Nanobody variants against an antibiotic biosynthesis monooxygenase

A lone glutamate stands out among the largely hydrophobic helix, strand and loop residues that form this site on an antibiotic biosynthesis monooxygenase from Hyphomonadaceae. The binder is a nanobody, and both chains are numbered sequentially, without an antibody numbering scheme. Every structure and outcome here is a model's prediction, not a laboratory measurement.

Target sequence: MIGVTAKLEIQDGKQEEFEAIAKELVAKVNANEEGCLMYQLFKTQNSKTSYVFMEQYNSIDAIITHGKTEYFQAAQQKLGGCLAGAPVIEMHDLIG

Starting nanobody: EVQLVESGGGLVKPGGSLRLSCAASGFAISEVNMAWFRQAPGKEREFVSAILSSGSTYYARSVKGRFTISRDNAKNSLYLQMNSLRAEDTAVYYCAAQLYGPFIDDPESMQYWGQGTLVTVSS

In silico complex, binder last:
Amino acid sequence: MIGVTAKLEIQDGKQEEFEAIAKELVAKVNANEEGCLMYQLFKTQNSKTSYVFMEQYNSIDAIITHGKTEYFQAAQQKLGGCLAGAPVIEMHDLIG
Amino acid sequence: EVQLVESGGGLVKPGGSLRLSCAASGFAISEVNMAWFRQAPGKEREFVSAILSSGSTYYARSVKGRFTISRDNAKNSLYLQMNSLRAEDTAVYYCAAQLYGPFIDDPESMQYWGQGTLVTVSS
């Protein structure tokens, strides 16, 4: 069981475009990826432009599968124009 | 359990060659993007080279033409052949894996790291 946080900074003015693309991705992940147990987008409180995906997978192979889906790769291409910098992606072991 | 274990570092004279290896376990390196980064004393970790799951390769300008990244999927190993070494190539070299995400040349976009292997280029 592996948790993933992906923190994103979005260019000011691109929030609506980002959210539309990201919400579609969230829906497709939850509908199609049996090995993904949680996939949700959050907007960081007290921030105009900071977001985090909070994710949970049952295995490393589930994470690799997620990265290879057509809809994830399409979303990643579209989202590239919205990013203000590189995402910060961290892997977490389940402790409790 | 995911592990990345680098080897092959050492002391080498300017103009010399060295081959680094990174043995991976817990996932198939053919399925993900793999990269080498390096960190010189007092400096930030910087991109050296990457090989994408597709087989496409990328190099930092400072090493292009001198370094070659490759992989052996059957051995689940990543390699960096370093030729024409210079004093400025002295650093700890890290193997890294990006299971997903953009920006292959950004250390923050890597999910797993090895512990590093020291390369010293010195007379």

In the starting model, the target's Glu55 forms a hydrogen bond with Tyr100 in CDR3, the nanobody's third binding loop. The tyrosine also rests against target Ile63, His66, Gly67, Phe72 and Ile89. Binder Val2, Val32, Leu99 and Tyr112 cover a helical patch made of Ile60, Ile63 and Ile64, while binder Glu31 forms a salt bridge with target Lys68. Much of the rest of CDR3 follows the target's loop and strand from Leu83 to Met91. Each trial edits the template, meaning the best design so far, and is compared with it.

Trial 1. Y100F, G101H and F103M together score below the template. Phe100 lacks the hydroxyl that reached target Glu55, although its backbone bonds to Gln76. His101 settles against target Pro87 and Ile89, but Met103 fails to maintain the contacts that phenylalanine made with Leu83, Ala86 and Pro87. Losing a flat ring from that loop may be costly, though no single edit can be blamed.

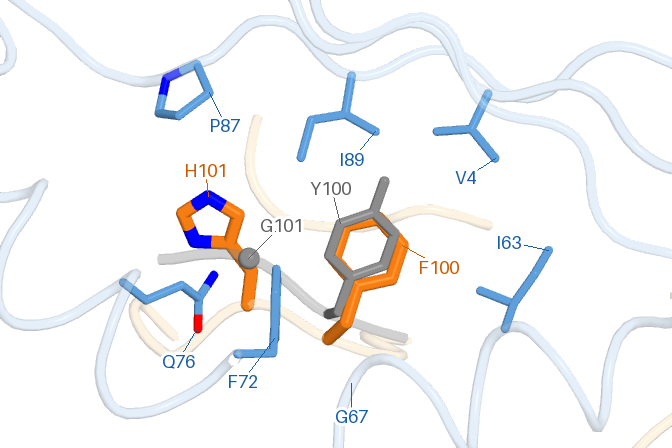
Y100F and G101H near target Ile63, Phe72, Gln76, Pro87 and Ile89, with old side chains gray, new ones orange and target residues blue. In every panel, a dashed line is a polar contact in that particular model; the discussion ignores those that don't recur across predictions.

Trial 2. L99G, Y100S and G101F are strongly disfavored by the calculation. In the template, Leu99 covers target Ile60, Ile63 and Ile64, and Tyr100 reaches Glu55, whereas the variant cannot be placed reliably. Shrinking two neighboring side chains probably removes hydrophobic surface that a ring at 101 cannot replace.

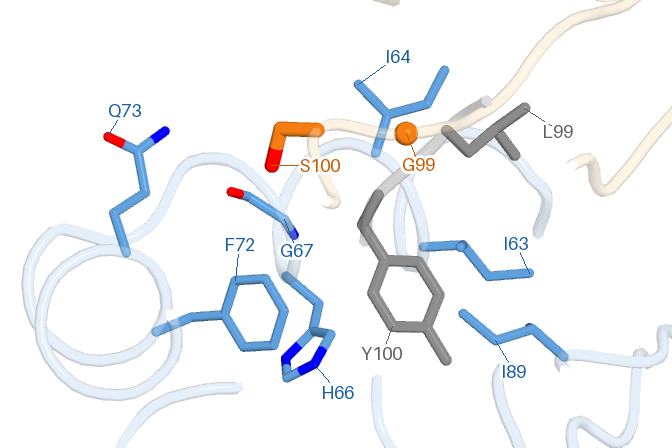
Y100S and L99G, with the variant laid onto the template's pose, near target Ile63, Ile64, His66 and Phe72.

Trial 3. Y112E is predicted to diminish binding. The binder's tyrosine lies against target Ile60 and Met91, and with glutamate there the model finds no dependable arrangement of the complex. A carboxylate is presumably a poor partner for these nonpolar side chains, which offer nothing to replace its surrounding water.

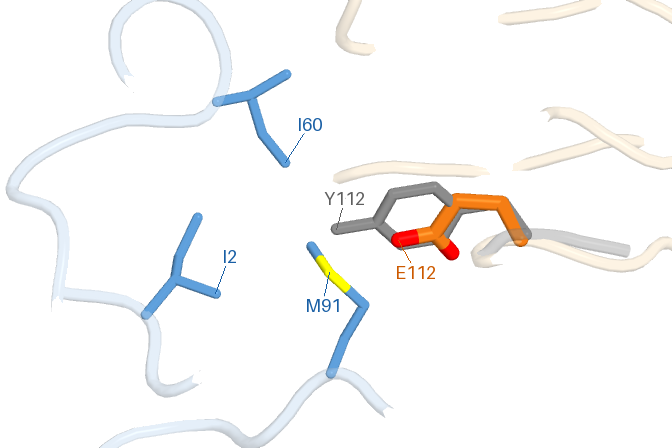
Y112E beside target Ile2, Ile60 and Met91.

Trial 4. P102L scores about level with the template and is not kept. Leucine retains the proline's contact with target Gln76 but gives up the one with Pro87. Neither that contact nor proline's restriction of the CDR3 backbone appears essential.

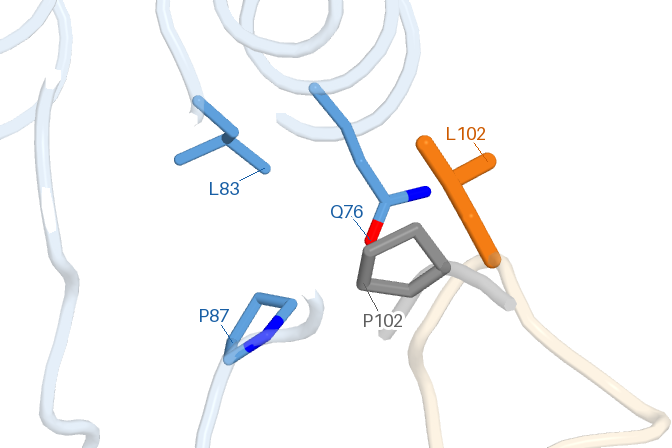
P102L with target Gln76, Leu83 and Pro87.

Trial 5. With Y100K, the nanobody is predicted to bind far more weakly. Tyrosine's ring contacts and its hydrogen bond to target Glu55 give way to a complex too uncertain to interpret. Lysine could in principle pair with the glutamate, but a flexible, charged chain seems unable to stand in for a ring beside target Ile63 and Phe72.

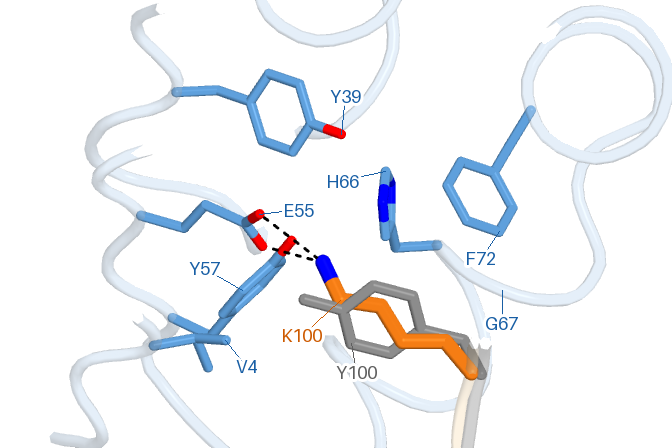
Y100K among target Val4, Glu55, Tyr57, His66 and Phe72.

Trial 6. G101Q makes binding less likely, by the model. Glycine only grazes target Gln76 and Ile89, and glutamine does no more than brush Gln76. Meanwhile binder Pro102 loses target Pro87, and binder Asp106 loses Ala86. A side chain here may disturb a loop shape that glycine adopts easily, a reading consistent with His101 in trial 1.

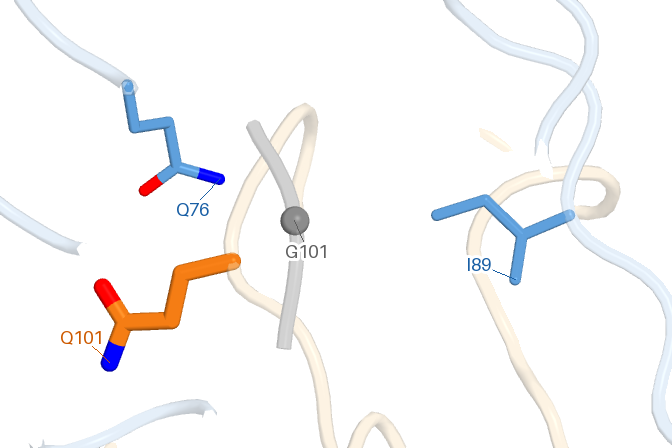
G101Q near target Gln76 and Ile89.

Trial 7. The calculation disfavors Y112D. The aromatic ring that covered target Ile60 and Met91 is gone, and the nanobody's position becomes uncertain. Aspartate is shorter than glutamate and equally charged, so it probably suffers from the same mismatch with this hydrophobic patch.

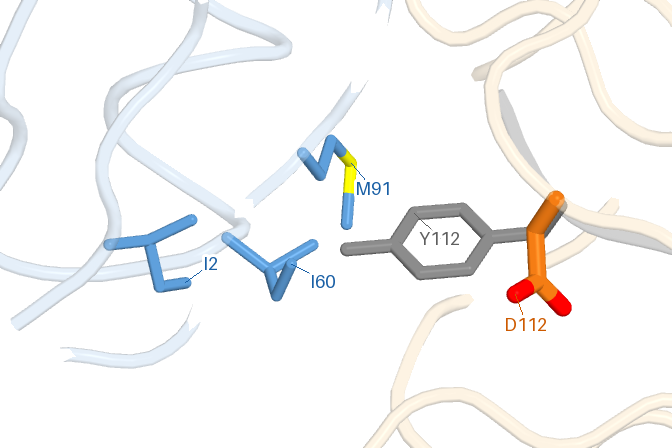
Y112D beside target Ile2, Ile60 and Met91.

Trial 8. L99Y scores below the template. Leucine fits against target Ile60, Ile63 and Ile64, but the tyrosine variant yields no trustworthy contacts for comparison. The helical surface may accommodate a compact, branched side chain more readily than a long ring with a polar tip.

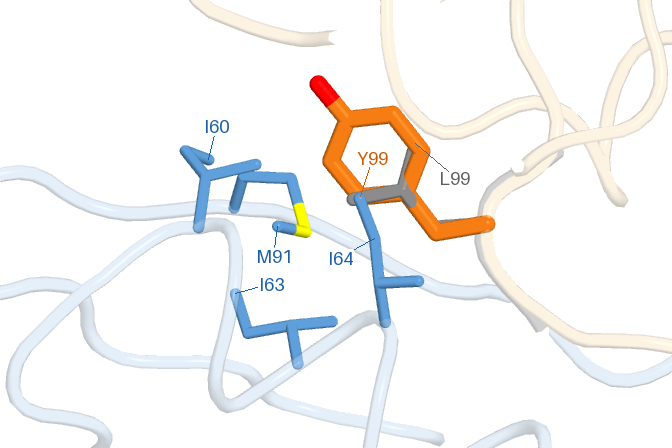
L99Y with target Ile60, Ile63, Ile64 and Met91.

Trial 9. The Y112R variant is predicted to bind more weakly. Once again, removing the tyrosine from target Ile60 and Met91 leaves the model unsure of the complex. Since both positive and negative replacements fare poorly, the likely cause is lost aromatic packing, whatever the sign of the charge.

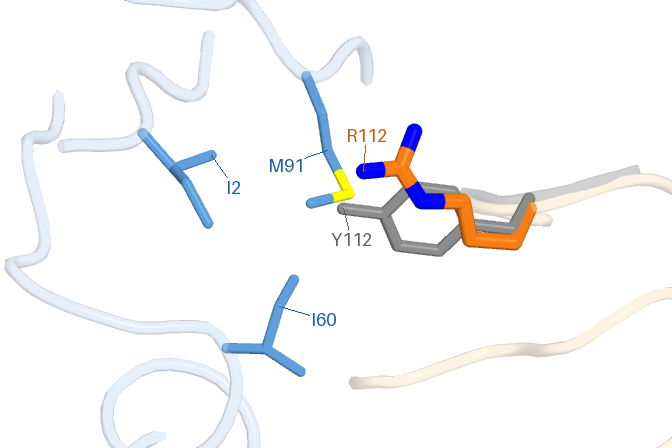
Y112R beside target Ile2, Ile60 and Met91.

Trial 10. Q111H is predicted to boost binding greatly, and the variant replaces the starting design as the template. Histidine touches the same target residues as glutamine, Ile89 and Met91, while binder Tyr100 loses its contact with Ile89 and Pro102 its contact with Pro87. A flat, less flexible imidazole may sit better on the strand, but the contacts alone do not explain so large a gain.

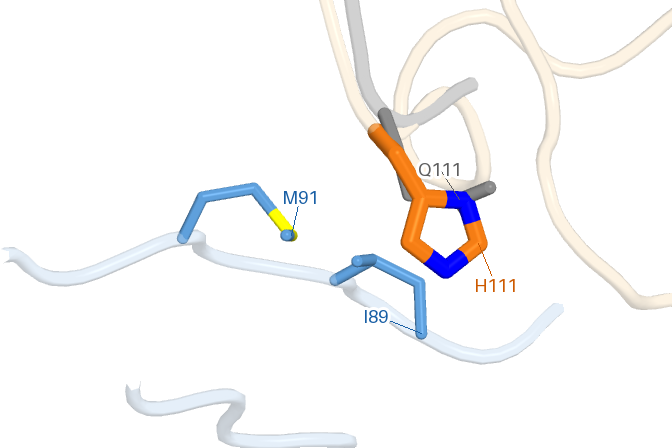
Q111H next to target Ile89 and Met91.

Trial 11. Y100F, F103Y and H111S leave predicted binding about unchanged and are not carried forward. Phe100 gives up target Glu55, His66 and Gly67, keeps Ile63 and Phe72, and adds Val4 and Ile89. Tyr103 preserves the contacts with the target loop, while Ser111 retains only Met91. The hydrogen bond to Glu55 thus seems dispensable in this combination, and the new packing at 100 may offset the smaller residue at 111.

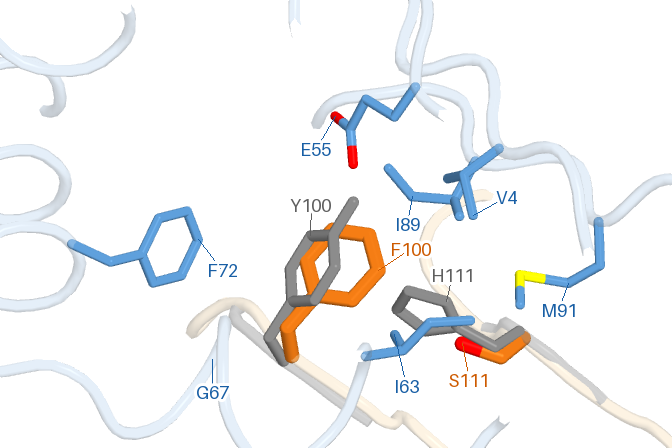
Y100F and H111S among target Val4, Glu55, Ile63, Phe72, Ile89 and Met91.

Trial 12. D106K is favored by the calculation and joins His111 in the template. Lysine lies against target Ala86, as aspartate did, and binder Glu108 now touches that alanine too. The longer aliphatic chain may suit this nonpolar loop, or the charge reversal may ease repulsion within an acidic stretch of CDR3. No new salt bridge to the target appears.

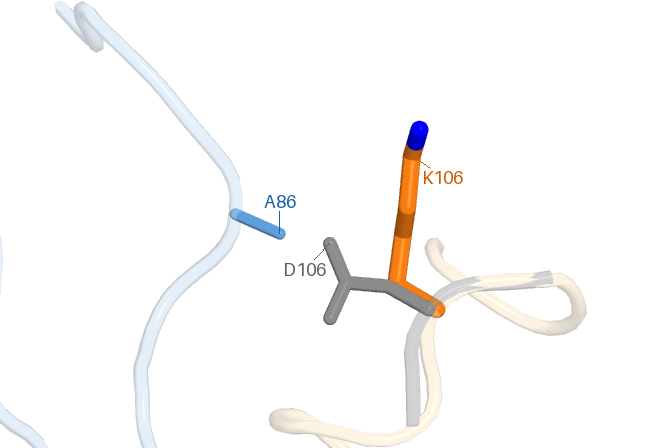
D106K next to target Ala86.

Trial 13. S109T is neither favored nor disfavored, so serine stays. In the template, Ser109 donates a hydrogen bond to the backbone of target Pro87, whereas threonine simply leans on that residue. Binder Glu31 also loses a contact with target Ile64. The exchange of a polar bond for packing appears roughly even.

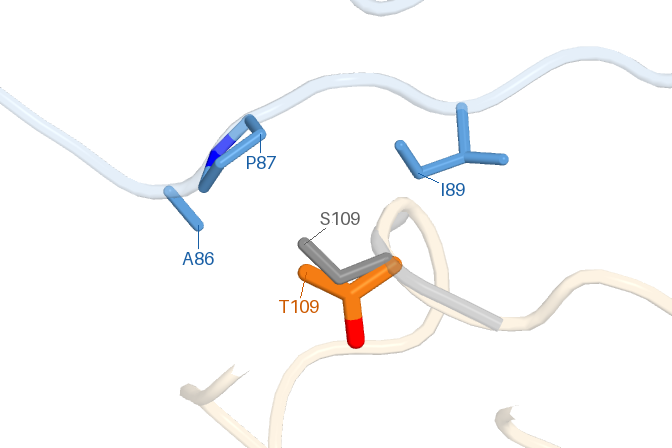
S109T near target Ala86, Pro87 and Ile89.

Trial 14. The combination of N33Y, P102G and E108Q scores much like the template, which is retained. Position 33 in CDR1 has no stable contact with the target before or after. Gly102 replaces proline's packing against target Gln76 with a backbone hydrogen bond. Gln108 keeps glutamate's contacts with target Ala86 and Val88 and its main-chain bond to Ile89, suggesting that the negative charge contributes little.

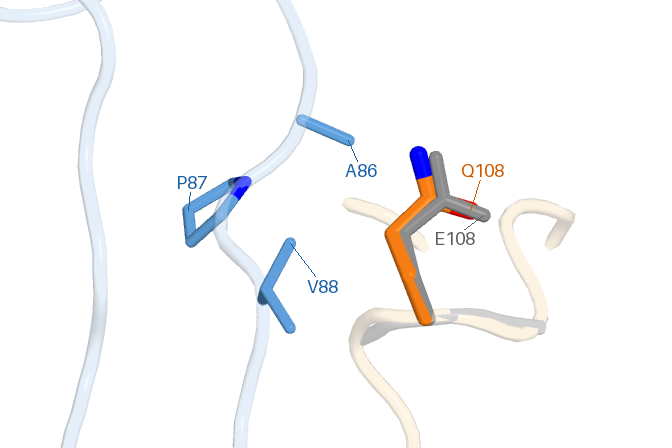
E108Q alongside target Ala86, Pro87 and Val88.

Trial 15. With N33D, T57L and Y58K, the nanobody is predicted to bind more tightly, and all three edits enter the template. None of these CDR1 and CDR2 positions engages the target consistently in either design, and binder Glu31 loses its contact with target Ile64. The contacts do not explain the gain, which may be indirect and cannot be assigned to one edit.

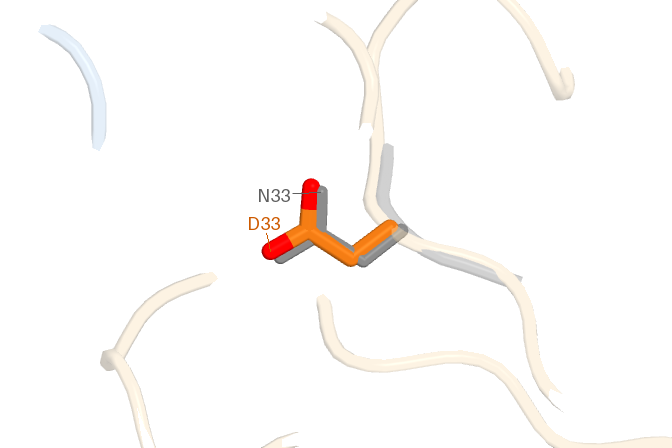
N33D, with no target residue close enough to be drawn.

Trial 16. S53R, Y100T and H111F make the nanobody far less likely to bind, by the model. Thr100 only skims target Gly67 and Gln76, abandoning the tyrosine's packing and its bond to Glu55. Arg53, where serine had no lasting contact, just reaches target Lys68 and Gln73, and binder Glu31 loses its backbone hydrogen bond to Lys68. Phe111 keeps target Met91 but exchanges Ile89 for Ile63. Given trial 5, the missing ring at 100 is a plausible cause, although the other edits may contribute.

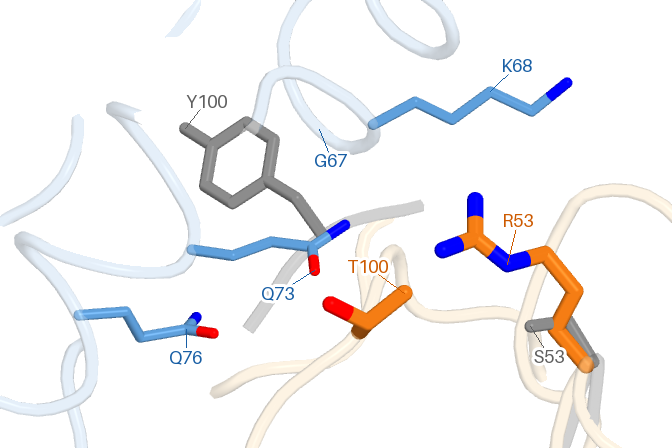
Y100T and S53R, with the old binder laid onto the new pose, near target Gly67, Lys68, Gln73 and Gln76.

Trial 17. E108R makes little difference to predicted binding and is not adopted. Arginine loses the contact with target Ala86 but keeps Val88 and the main-chain hydrogen bond to Ile89. Acidic, neutral and basic residues all preserve that bond, so this position probably works mainly through its backbone.

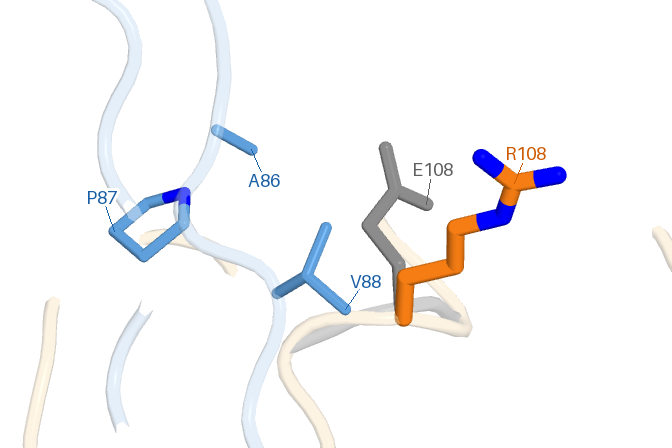
E108R alongside target Ala86, Pro87 and Val88.

Trial 18. H111G is predicted to diminish binding, and histidine remains. Its ring rests on target Ile89 and Met91, whereas glycine scarcely reaches Met91. Contacts on the helix also shift: binder Phe27 replaces Val2 against target Ile60, and binder Leu99 exchanges Ile64 for Ile60. Removing the side chain probably leaves the strand poorly covered, since even serine in trial 11 maintains contact with Met91.

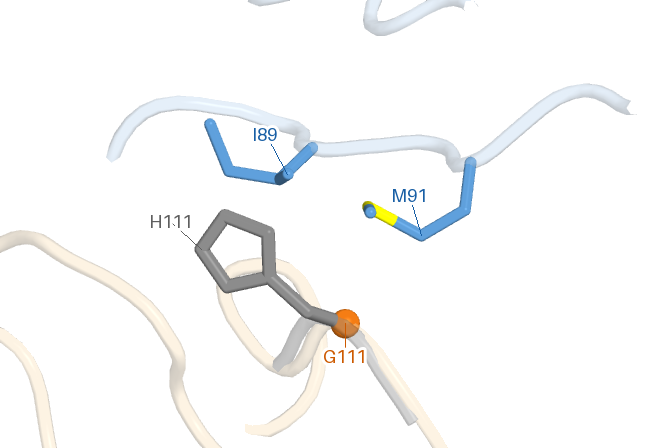
H111G next to target Ile89 and Met91.

The highest-ranked design is that of trial 15, which carries N33D, T57L, Y58K, D106K and Q111H. It scores far above the starting nanobody, and its interface is predicted with confidence.

Final nanobody: EVQLVESGGGLVKPGGSLRLSCAASGFAISEVDMAWFRQAPGKEREFVSAILSSGSLKYARSVKGRFTISRDNAKNSLYLQMNSLRAEDTAVYYCAAQLYGPFIDKPESMHYWGQGTLVTVSS

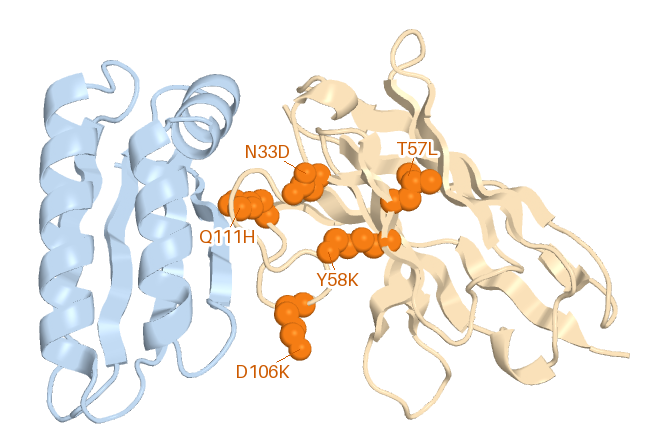
The whole final complex, with the target pale blue, the binder pale orange and the side chains that differ from the start as orange spheres.

Against this target, the predictions favor a CDR3 that lays rings and aliphatic side chains across the hydrophobic helix and strand. Binder position 100 calls for an aromatic ring beside target Ile63 and Phe72. Tyrosine adds a hydrogen bond to Glu55, although phenylalanine is tolerated in one combination. Histidine is the best-supported choice at 111, against target Ile89 and Met91. The model also prefers tyrosine at 112 over target Ile60 and Met91, leucine at 99 against Ile63 and Ile64, and glycine at 101. An aromatic residue at 103 appears to suit the target's Leu83, Ala86 and Pro87, though that evidence comes from combined edits.

Elsewhere on the binder, lysine is favored over aspartate at 106, and Asp33, Leu57 and Lys58 are supported only as a group. Positions 102, 108 and 109 accept the substitutions tried, with 108 keeping its backbone bond to target Ile89. The changes to avoid, by these predictions, are a small or charged residue at 100, a charge at 112, tyrosine at 99, added bulk at 101 and removal of the side chain at 111.